Side-chain replacements in a nanobody against RsbW

The starting design is a 113-residue nanobody modelled against a largely helical surface of the bacterial serine-protein kinase RsbW. All structures and binding outcomes here are predictions, with no affinity measurements behind them.

Target sequence: MPSTQATRSPQRERRVVLTIPARSDYLVLTRLALAAICRAAEFELADVADLKLAVTEAAEAFMDEAPAAQRPPAAATRTLAIDFRLDRDALHIELSCPGGTGGRGLPELARAIITATVDEFDAGDDRLTLVKRLPSARV

Starting nanobody: EVQLVESGGGVVQPGGSLRLSCVASRIILSRFYNAWYRQTPGNQRDWLATILRGGGTLYADSVKGRFTVSRDNAKNTVYLQMNSLRPEDTALYYCRDLLHDYWGQGTLVTVSS

Predicted starting complex, target first:
């Protein structure tokens, strides 16, 4: 849900939103946030490894790839928002770059990795969504 | 320090087969995502195949059906079986650990027409 409603979130949901410059050297912040959330959700280590790889590949789709000499001034650098939402059933991750031109045309490897490591994946022009079900969800 | 070492490259005729090997020091390859790439002079490295931590495999369309990636956990080795080789498969072939971005030094495959 992109819009904030006047209604309150469910008591058990946890939500973290991280905004970073769309540059690869800031991806470590995304992985740290993911690790903290996964620890709180008690994901198994294999799931954490899968999520780290999937989120890294997804975030790379939005990164500024221009050489440093050709990049615009820092004030014009695009930003990447990563919205982590944990409910009883799953971790939902939405990456977005408002007004950006990234996200489309994921590299073949990135798409293959994401599809193989998360339960649901949807790619739009300026956003990507990932869903990973909790181990305890709906037995 | 982790090192990945590729071997098994060589010269083969078109239609031939080769098996490449990738051995790691200091890490257990079965706990990581391993991939094969190739590179021709003046070009970027092209992804070919990946073996997932759980053993599942992924392939680029250009090699699907001809190449097979596998892993022998007892030998801590990842393989790339290449069949029906064509002159355009001539390249330097690399093994990569995707999570930590470790690369080997490459093994040369030449398919002479």
């Amino acid at each position: 849900m992109p819009s904030t409603q006047a209604t309150r979130s469910p008591q058990r949901e946890r939500r973290v939103v991280l905004t970073i410059p769309a540059r690869s050297d800031y991806l470590v912040l995304t992985r740290l946030a993911l690790a903290a959330i996964c620890r709180a959700a008690e994901f198994e280590l294999a799931d954490v490894a899968d999520l780290k790889l999937a989120v890294t590949e997804a975030a790379e789709a939005f990164m500024d790839e221009a050489p440093a000499a050709q990049r615009p001034p820092a004030a014009a650098t695009r930003t990447l928002a990563i919205d982590f939402r944990l409910d009883r059933d799953a971790l939902h991750i939405e990456l977005s770059c408002p007004g950006g031109t990234g996200g489309r045309g994921l590299p073949e490897l990135a798409r293959a990795i994401i599809t193989a490591t998360v339960d649901e994946f949807d790619a739009g022009d300026d956003r990507l969504t990932l869903v990973k079900r909790l181990p305890s969800a709906r037995v | 320090e982790v090192q990945l070492v590729e071997s098994g490259g060589g010269v083969v005729q078109p239609g031939g087969s080769l098996r490449l090997s990738c051995v790691a020091s200091r890490i257990i390859l079965s706990r990581f995502y391993n991939a094969w790439y190739r590179q021709t002079p003046g070009n970027q490295r092209d992804w070919l195949a990946t073996i997932l931590r759980g053993g599942g495999t992924l392939y680029a369309d250009s090699v699907k059906g001809r190449f097979t990636v596998s892993r022998d956990n007892a030998k801590n080795t990842v393989y790339l079986q290449m069949n029906s080789l064509r002159p355009e498969d001539t390249a330097l072939y690399y093994c990569r650990d995707l999570l930590h971005d470790y690369w080997g030094q490459g093994t040369l495959v030449t398919v002479s027409s």

Numbering is sequential along each chain and follows no antibody scheme. Binder Y33, in CDR1, hydrogen-bonds to target D50 and lies against D50, L53 and T117. In CDR2, binder R53 forms a salt bridge with target D50, and binder L58 rests on target A112. From the framework, W47 covers target L109, while D61 sits near the similarly charged target E108.

Step 1 changes R to P at position 53. Besides its salt bridge, the arginine touches target A46 and hydrogen-bonds to its backbone. Predicted binding is weaker, so the starting design remains the baseline. No reliable pose emerges. Proline removes the backbone NH and restricts the loop, which may matter more than the lost charge.

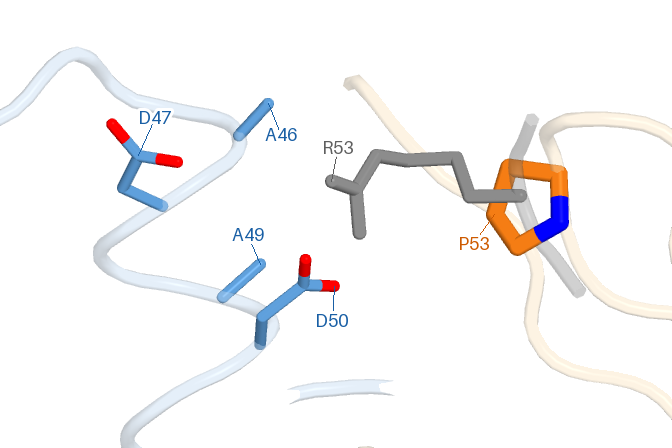
R to P at position 53, with the old side chain in gray, the new one in orange, and target A46, D47, A49 and D50 in blue. The close-ups each come from a single predicted structure, whose polar contacts are dashed; the text counts only contacts that most of the models share.

Step 2 combines R to F at position 31 in CDR1 with three CDR2 replacements: G to S at position 54, G to K at position 56 and L to I at position 58. Of the old residues, only L58 has a stable contact, with target A112. The combination comes out ahead in the prediction and becomes the baseline. Binder I58 keeps that contact, K56 grazes target A116, and F31 and S54 have no consistent partner. These contacts do not explain the gain or single out a replacement.

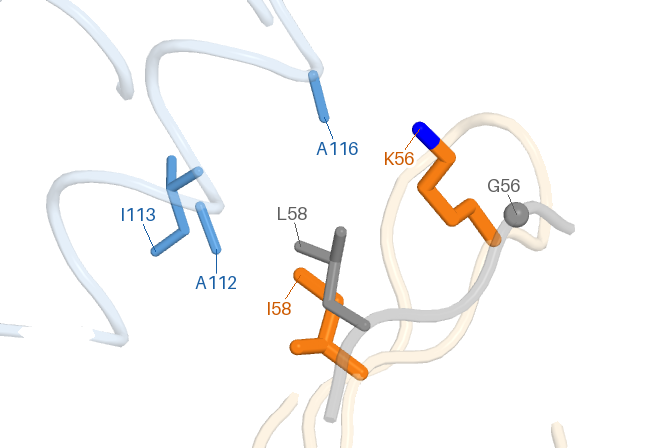
L to I at position 58 and G to K at position 56, beside target A112, I113 and A116.

Step 3 changes L to F at position 52 in CDR2, where the leucine only brushes target I113 and A116. The replacement is predicted to be harmless but no help, and L52 stays. The ring lies more fully against both residues, so extra nonpolar contact here apparently adds little.

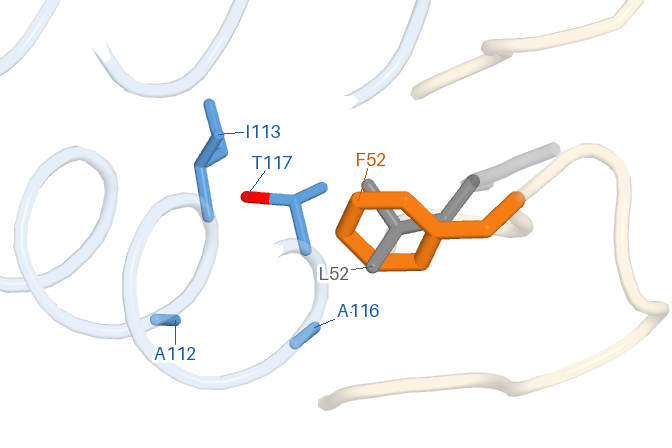
L to F at position 52, with target A112, I113, A116 and T117.

Step 4 pairs Y to R at position 33 with I to L at position 58. The tyrosine touches target A49 and L53 and hydrogen-bonds to the side chain and backbone of D50; the isoleucine touches target A112. The pair ranks about level with the baseline and is not kept. Binder R33 only skims target A49 and L53, but L58 reaches I113 as well as A112. Binder L52 and R53 also engage target D50, and R53 meets A49. These gains may offset the lost tyrosine contacts.

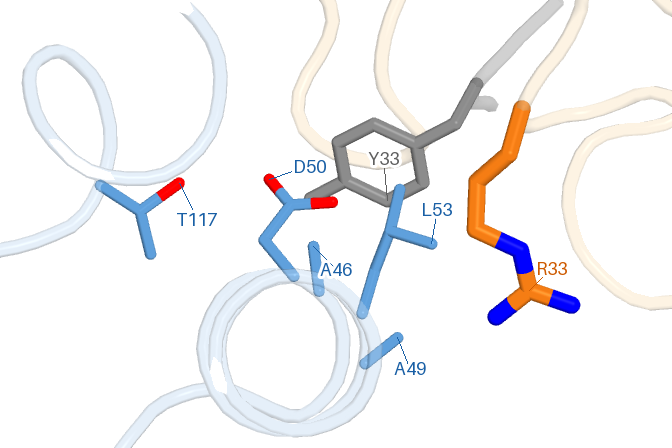
Y to R at position 33, among target A46, A49, D50, L53 and T117.

Step 5 changes Y to T at position 33, L to H at position 52, I to V at position 58 and L to N at position 98 in CDR3. The first three old residues span target A49, D50, L53, A112, I113 and A116, and binder L98 lightly touches target L53 and I113. The variant ranks far worse and is dropped. The model cannot place it with confidence. Smaller or more polar side chains may strip away too much nonpolar surface, though their effects cannot be separated.

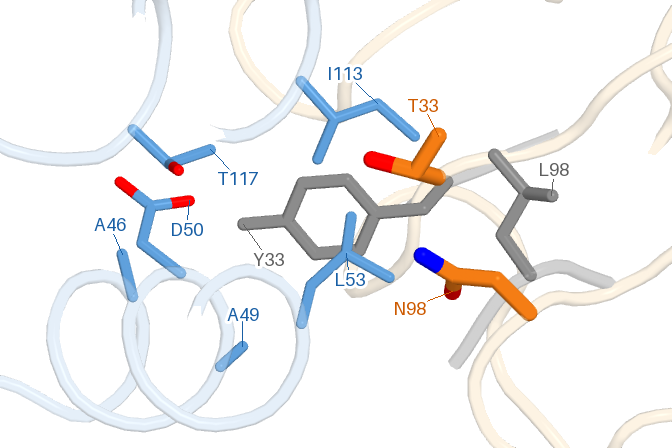
Y to T at position 33 and L to N at position 98, laid onto the baseline pose near target A49, D50, L53 and I113.

Step 6 changes L to P at position 52 and R to I at position 53. The leucine grazes target I113 and A116, and the arginine rests on target A46. Predicted binding is much weaker, and the baseline stands. There is no dependable pose, possibly because proline next to a β-branched residue distorts CDR2.

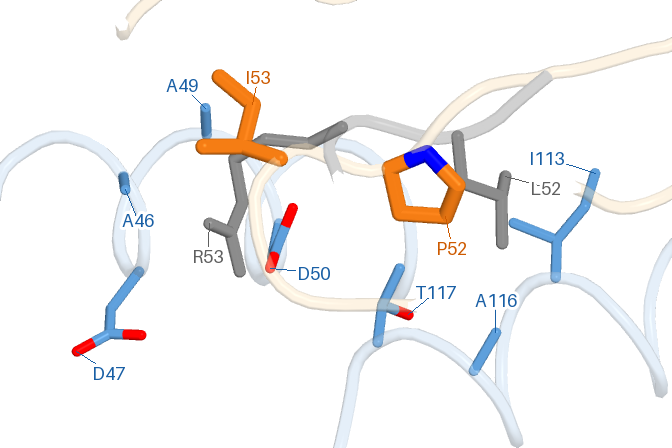
L to P at position 52 and R to I at position 53, with target A46, D50, I113 and A116.

Step 7 changes L to M at position 98, which just reaches target L53 and I113. Predicted binding is essentially unchanged, so L98 remains. Methionine settles against I113, suggesting that either nonpolar side chain serves here.

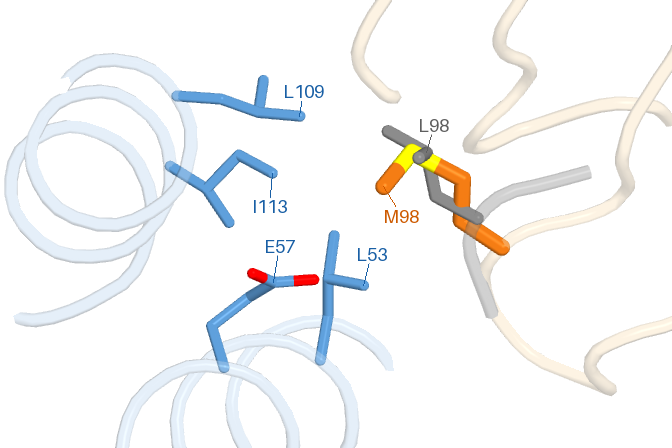
L to M at position 98, near target L53, E57, L109 and I113.

Step 8 changes L to M at position 99 in CDR3, where the leucine leans on target K52. This is predicted to be helpful and is carried forward. M99 itself has no stable contact, while binder W47 gains target A112 and binder K56 approaches the like charge of target K132. The benefit may come from a small resettling of the interface, but the contacts leave the cause unclear.

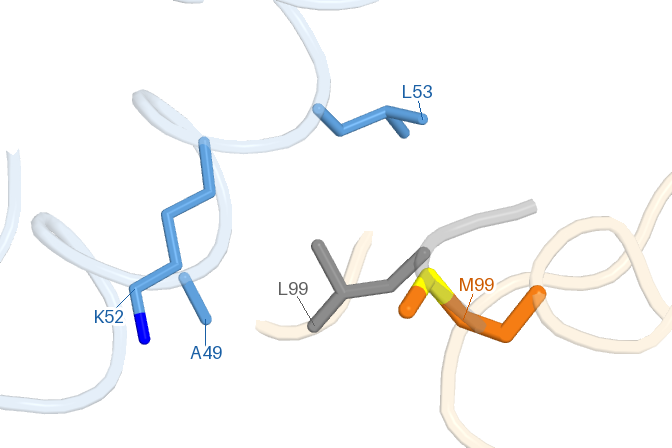
L to M at position 99, with target A49, K52 and L53.

Step 9 changes L to T at position 52, which in the new baseline lies against target D50. The variant falls far behind in the prediction and is discarded. It has no convincing pose. Threonine is shorter, polar and β-branched, and probably cannot supply leucine's fit.

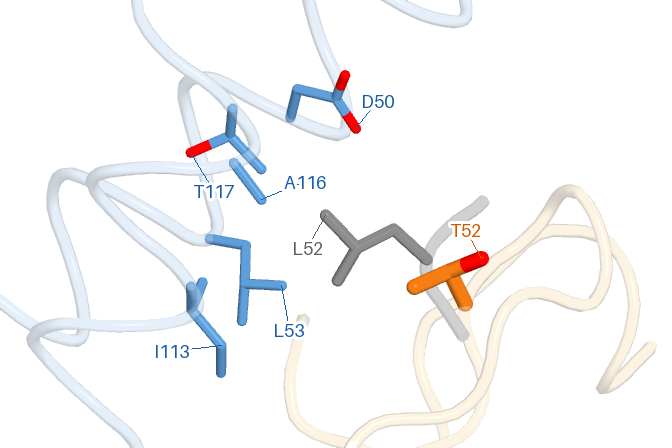
L to T at position 52, beside target D50, L53, I113, A116 and T117.

Step 10 changes K to R at position 56. The lysine hydrogen-bonds to the backbone of target A116 and sits near K132. The replacement ranks worse, so lysine stays. Arginine touches A116 without the hydrogen bond, and binder W47 loses target A112. With charge unchanged, the geometry of the side-chain tip is the likelier cause.

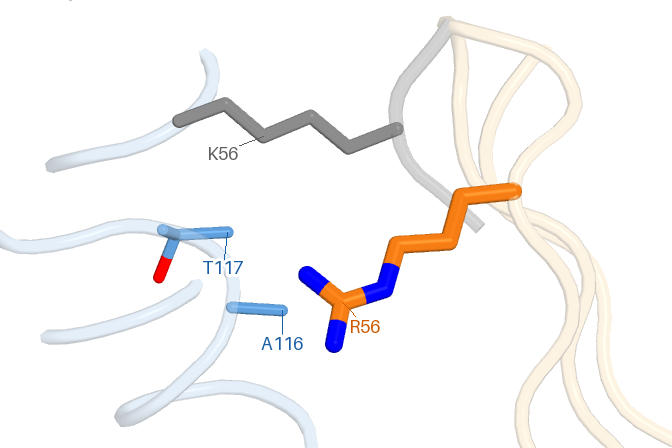
K to R at position 56, next to target A116 and T117.

Step 11 changes Y to N at position 33, L to Y at position 52, S to Q at position 54 and K to R at position 56. Binder Y33, L52 and S54 all contact target D50, the serine now through a hydrogen bond, and K56 bonds to target A116. The set is predicted to be very harmful and is set aside. No trustworthy pose remains, plausibly because several partners of D50 change together, alongside an arginine already unfavorable alone.

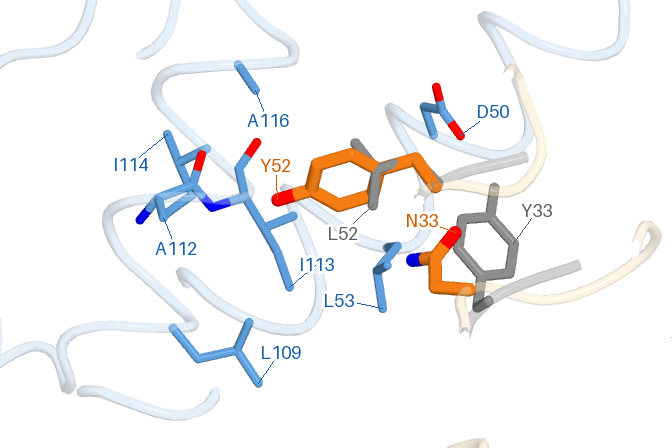
Y to N at position 33 and L to Y at position 52, laid onto the baseline pose near target D50, L53, I113 and A116.

Step 12 changes L to R at position 52, replacing the leucine against target D50. Predicted binding is far weaker, and leucine is retained. Although arginine could in principle pair with aspartate, the complex has no reliable pose. A long, charged side chain probably fits poorly in this partly nonpolar space.

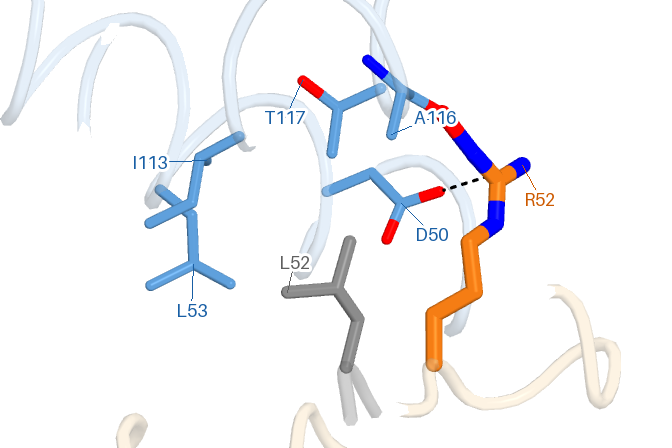
L to R at position 52, with target D50, L53, I113, A116 and T117.

Step 13 repeats L to F at position 52, now with M99 present and the leucine resting on target D50. It comes out behind in the prediction and is not kept. The ring lies on target A112, I113 and A116, and the pose shifts. Binder M99 gains target A49, but W47 loses E108 and A112, and K56 loses its bond to A116. A replacement that was neutral earlier seems here to pull other contacts out of place.

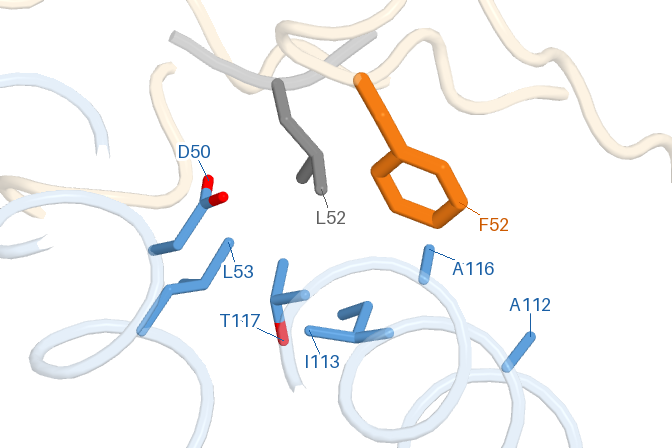
L to F at position 52, among target D50, L53, A112, I113 and A116.

Step 14 changes Y to H at position 33. The tyrosine lies on target A49, D50 and L53, hydrogen-bonding to the backbones of A49 and D50 and to the D50 side chain. Predicted binding is stronger, and H33 joins the baseline. Histidine touches the same residues but keeps only the bond to A49. The smaller ring may fit more comfortably, since added contacts cannot account for the gain.

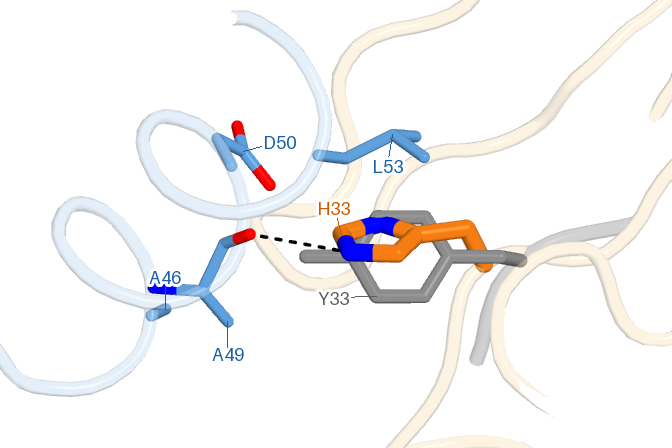
Y to H at position 33, with target A46, A49, D50 and L53.

Step 15 changes R to A at position 53 and H to N at position 100 in CDR3. The arginine touches target A46 and A49 and bonds through its backbone to D50; the histidine has no lasting contact. The pair ranks better and becomes the baseline. Binder A53 keeps the backbone bond, and N100 finds no steady partner. Binder F31 gains target L45 and A46, and M99 gains target K52, while W47 loses A112 and D61 loses a backbone bond to E108. Alanine may make room for F31, but neither replacement is tested alone.

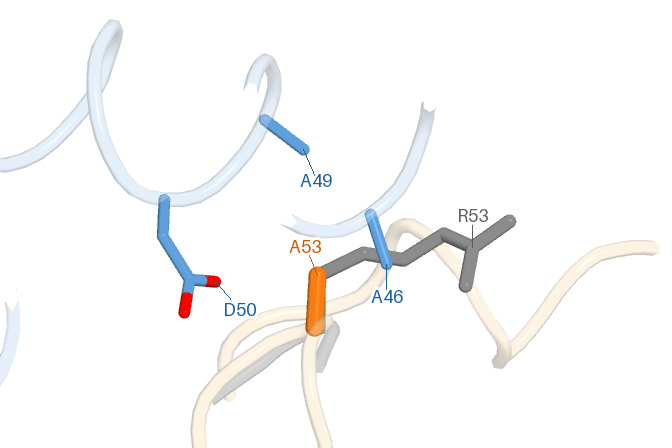
R to A at position 53, beside target A46, A49 and D50.

Step 16 changes S to N at position 54, where serine hydrogen-bonds to target D50 through both backbone and side chain. The prediction is about even, so serine stays. Asparagine makes the same bonds, which probably explains the tie. Nearby, binder H33 trades its packing against D50 for a hydrogen bond, A53 gains target A46, and F31 loses L45 and A46.

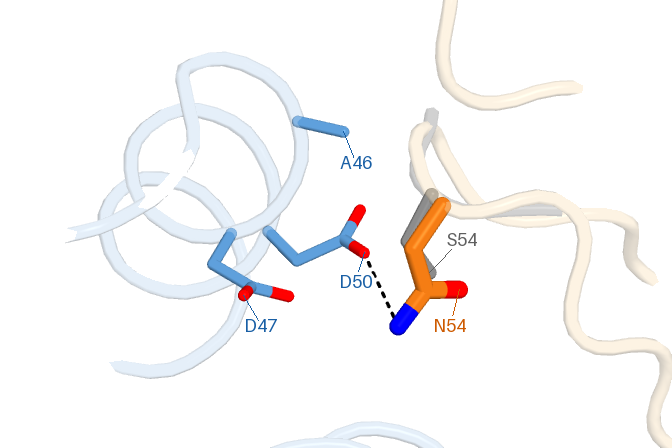
S to N at position 54, with target A46, D47 and D50.

The best design overall comes from step 15. It ranks far better than the start, has a confidently predicted interface, and carries the new residues F31, H33, A53, S54, K56, I58, M99 and N100.

Final nanobody: EVQLVESGGGVVQPGGSLRLSCVASRIILSFFHNAWYRQTPGNQRDWLATILASGKTIYADSVKGRFTVSRDNAKNTVYLQMNSLRPEDTALYYCRDLMNDYWGQGTLVTVSS

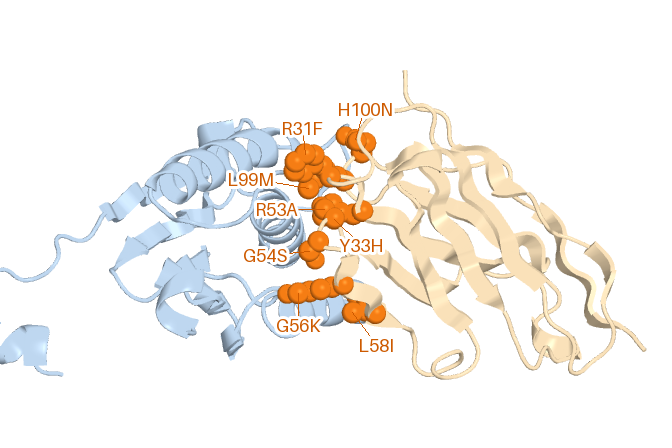
The whole final complex, with the target in pale blue, the binder in pale orange and the side chains that differ from the start as orange spheres.

The predictions favor a binder that surrounds target D50 closely, with no need for the original salt bridge. That means a compact polar ring at binder position 33, leucine at 52, a backbone free to hydrogen-bond at 53, and a small hydrogen-bonding side chain, serine or asparagine, at 54.

Around this center, the favored contacts are mostly nonpolar. Binder F31 covers target L45, A46 and A49; binder L98 and M99 meet target L53, with M99 also reaching target R31 and K52. On the other helix, binder W47 lies on target E108 and L109, I58 lies on A112 and I113, and K56 bonds to the backbone of A116.

The predictions disfavor proline at 53, arginine at 56, and threonine or arginine at 52, where phenylalanine is neutral at best. Changing positions 33 and 52 together within larger sets also fares very poorly. Extra contact from one side chain is a poor guide unless the rest of the modelled interface holds its place.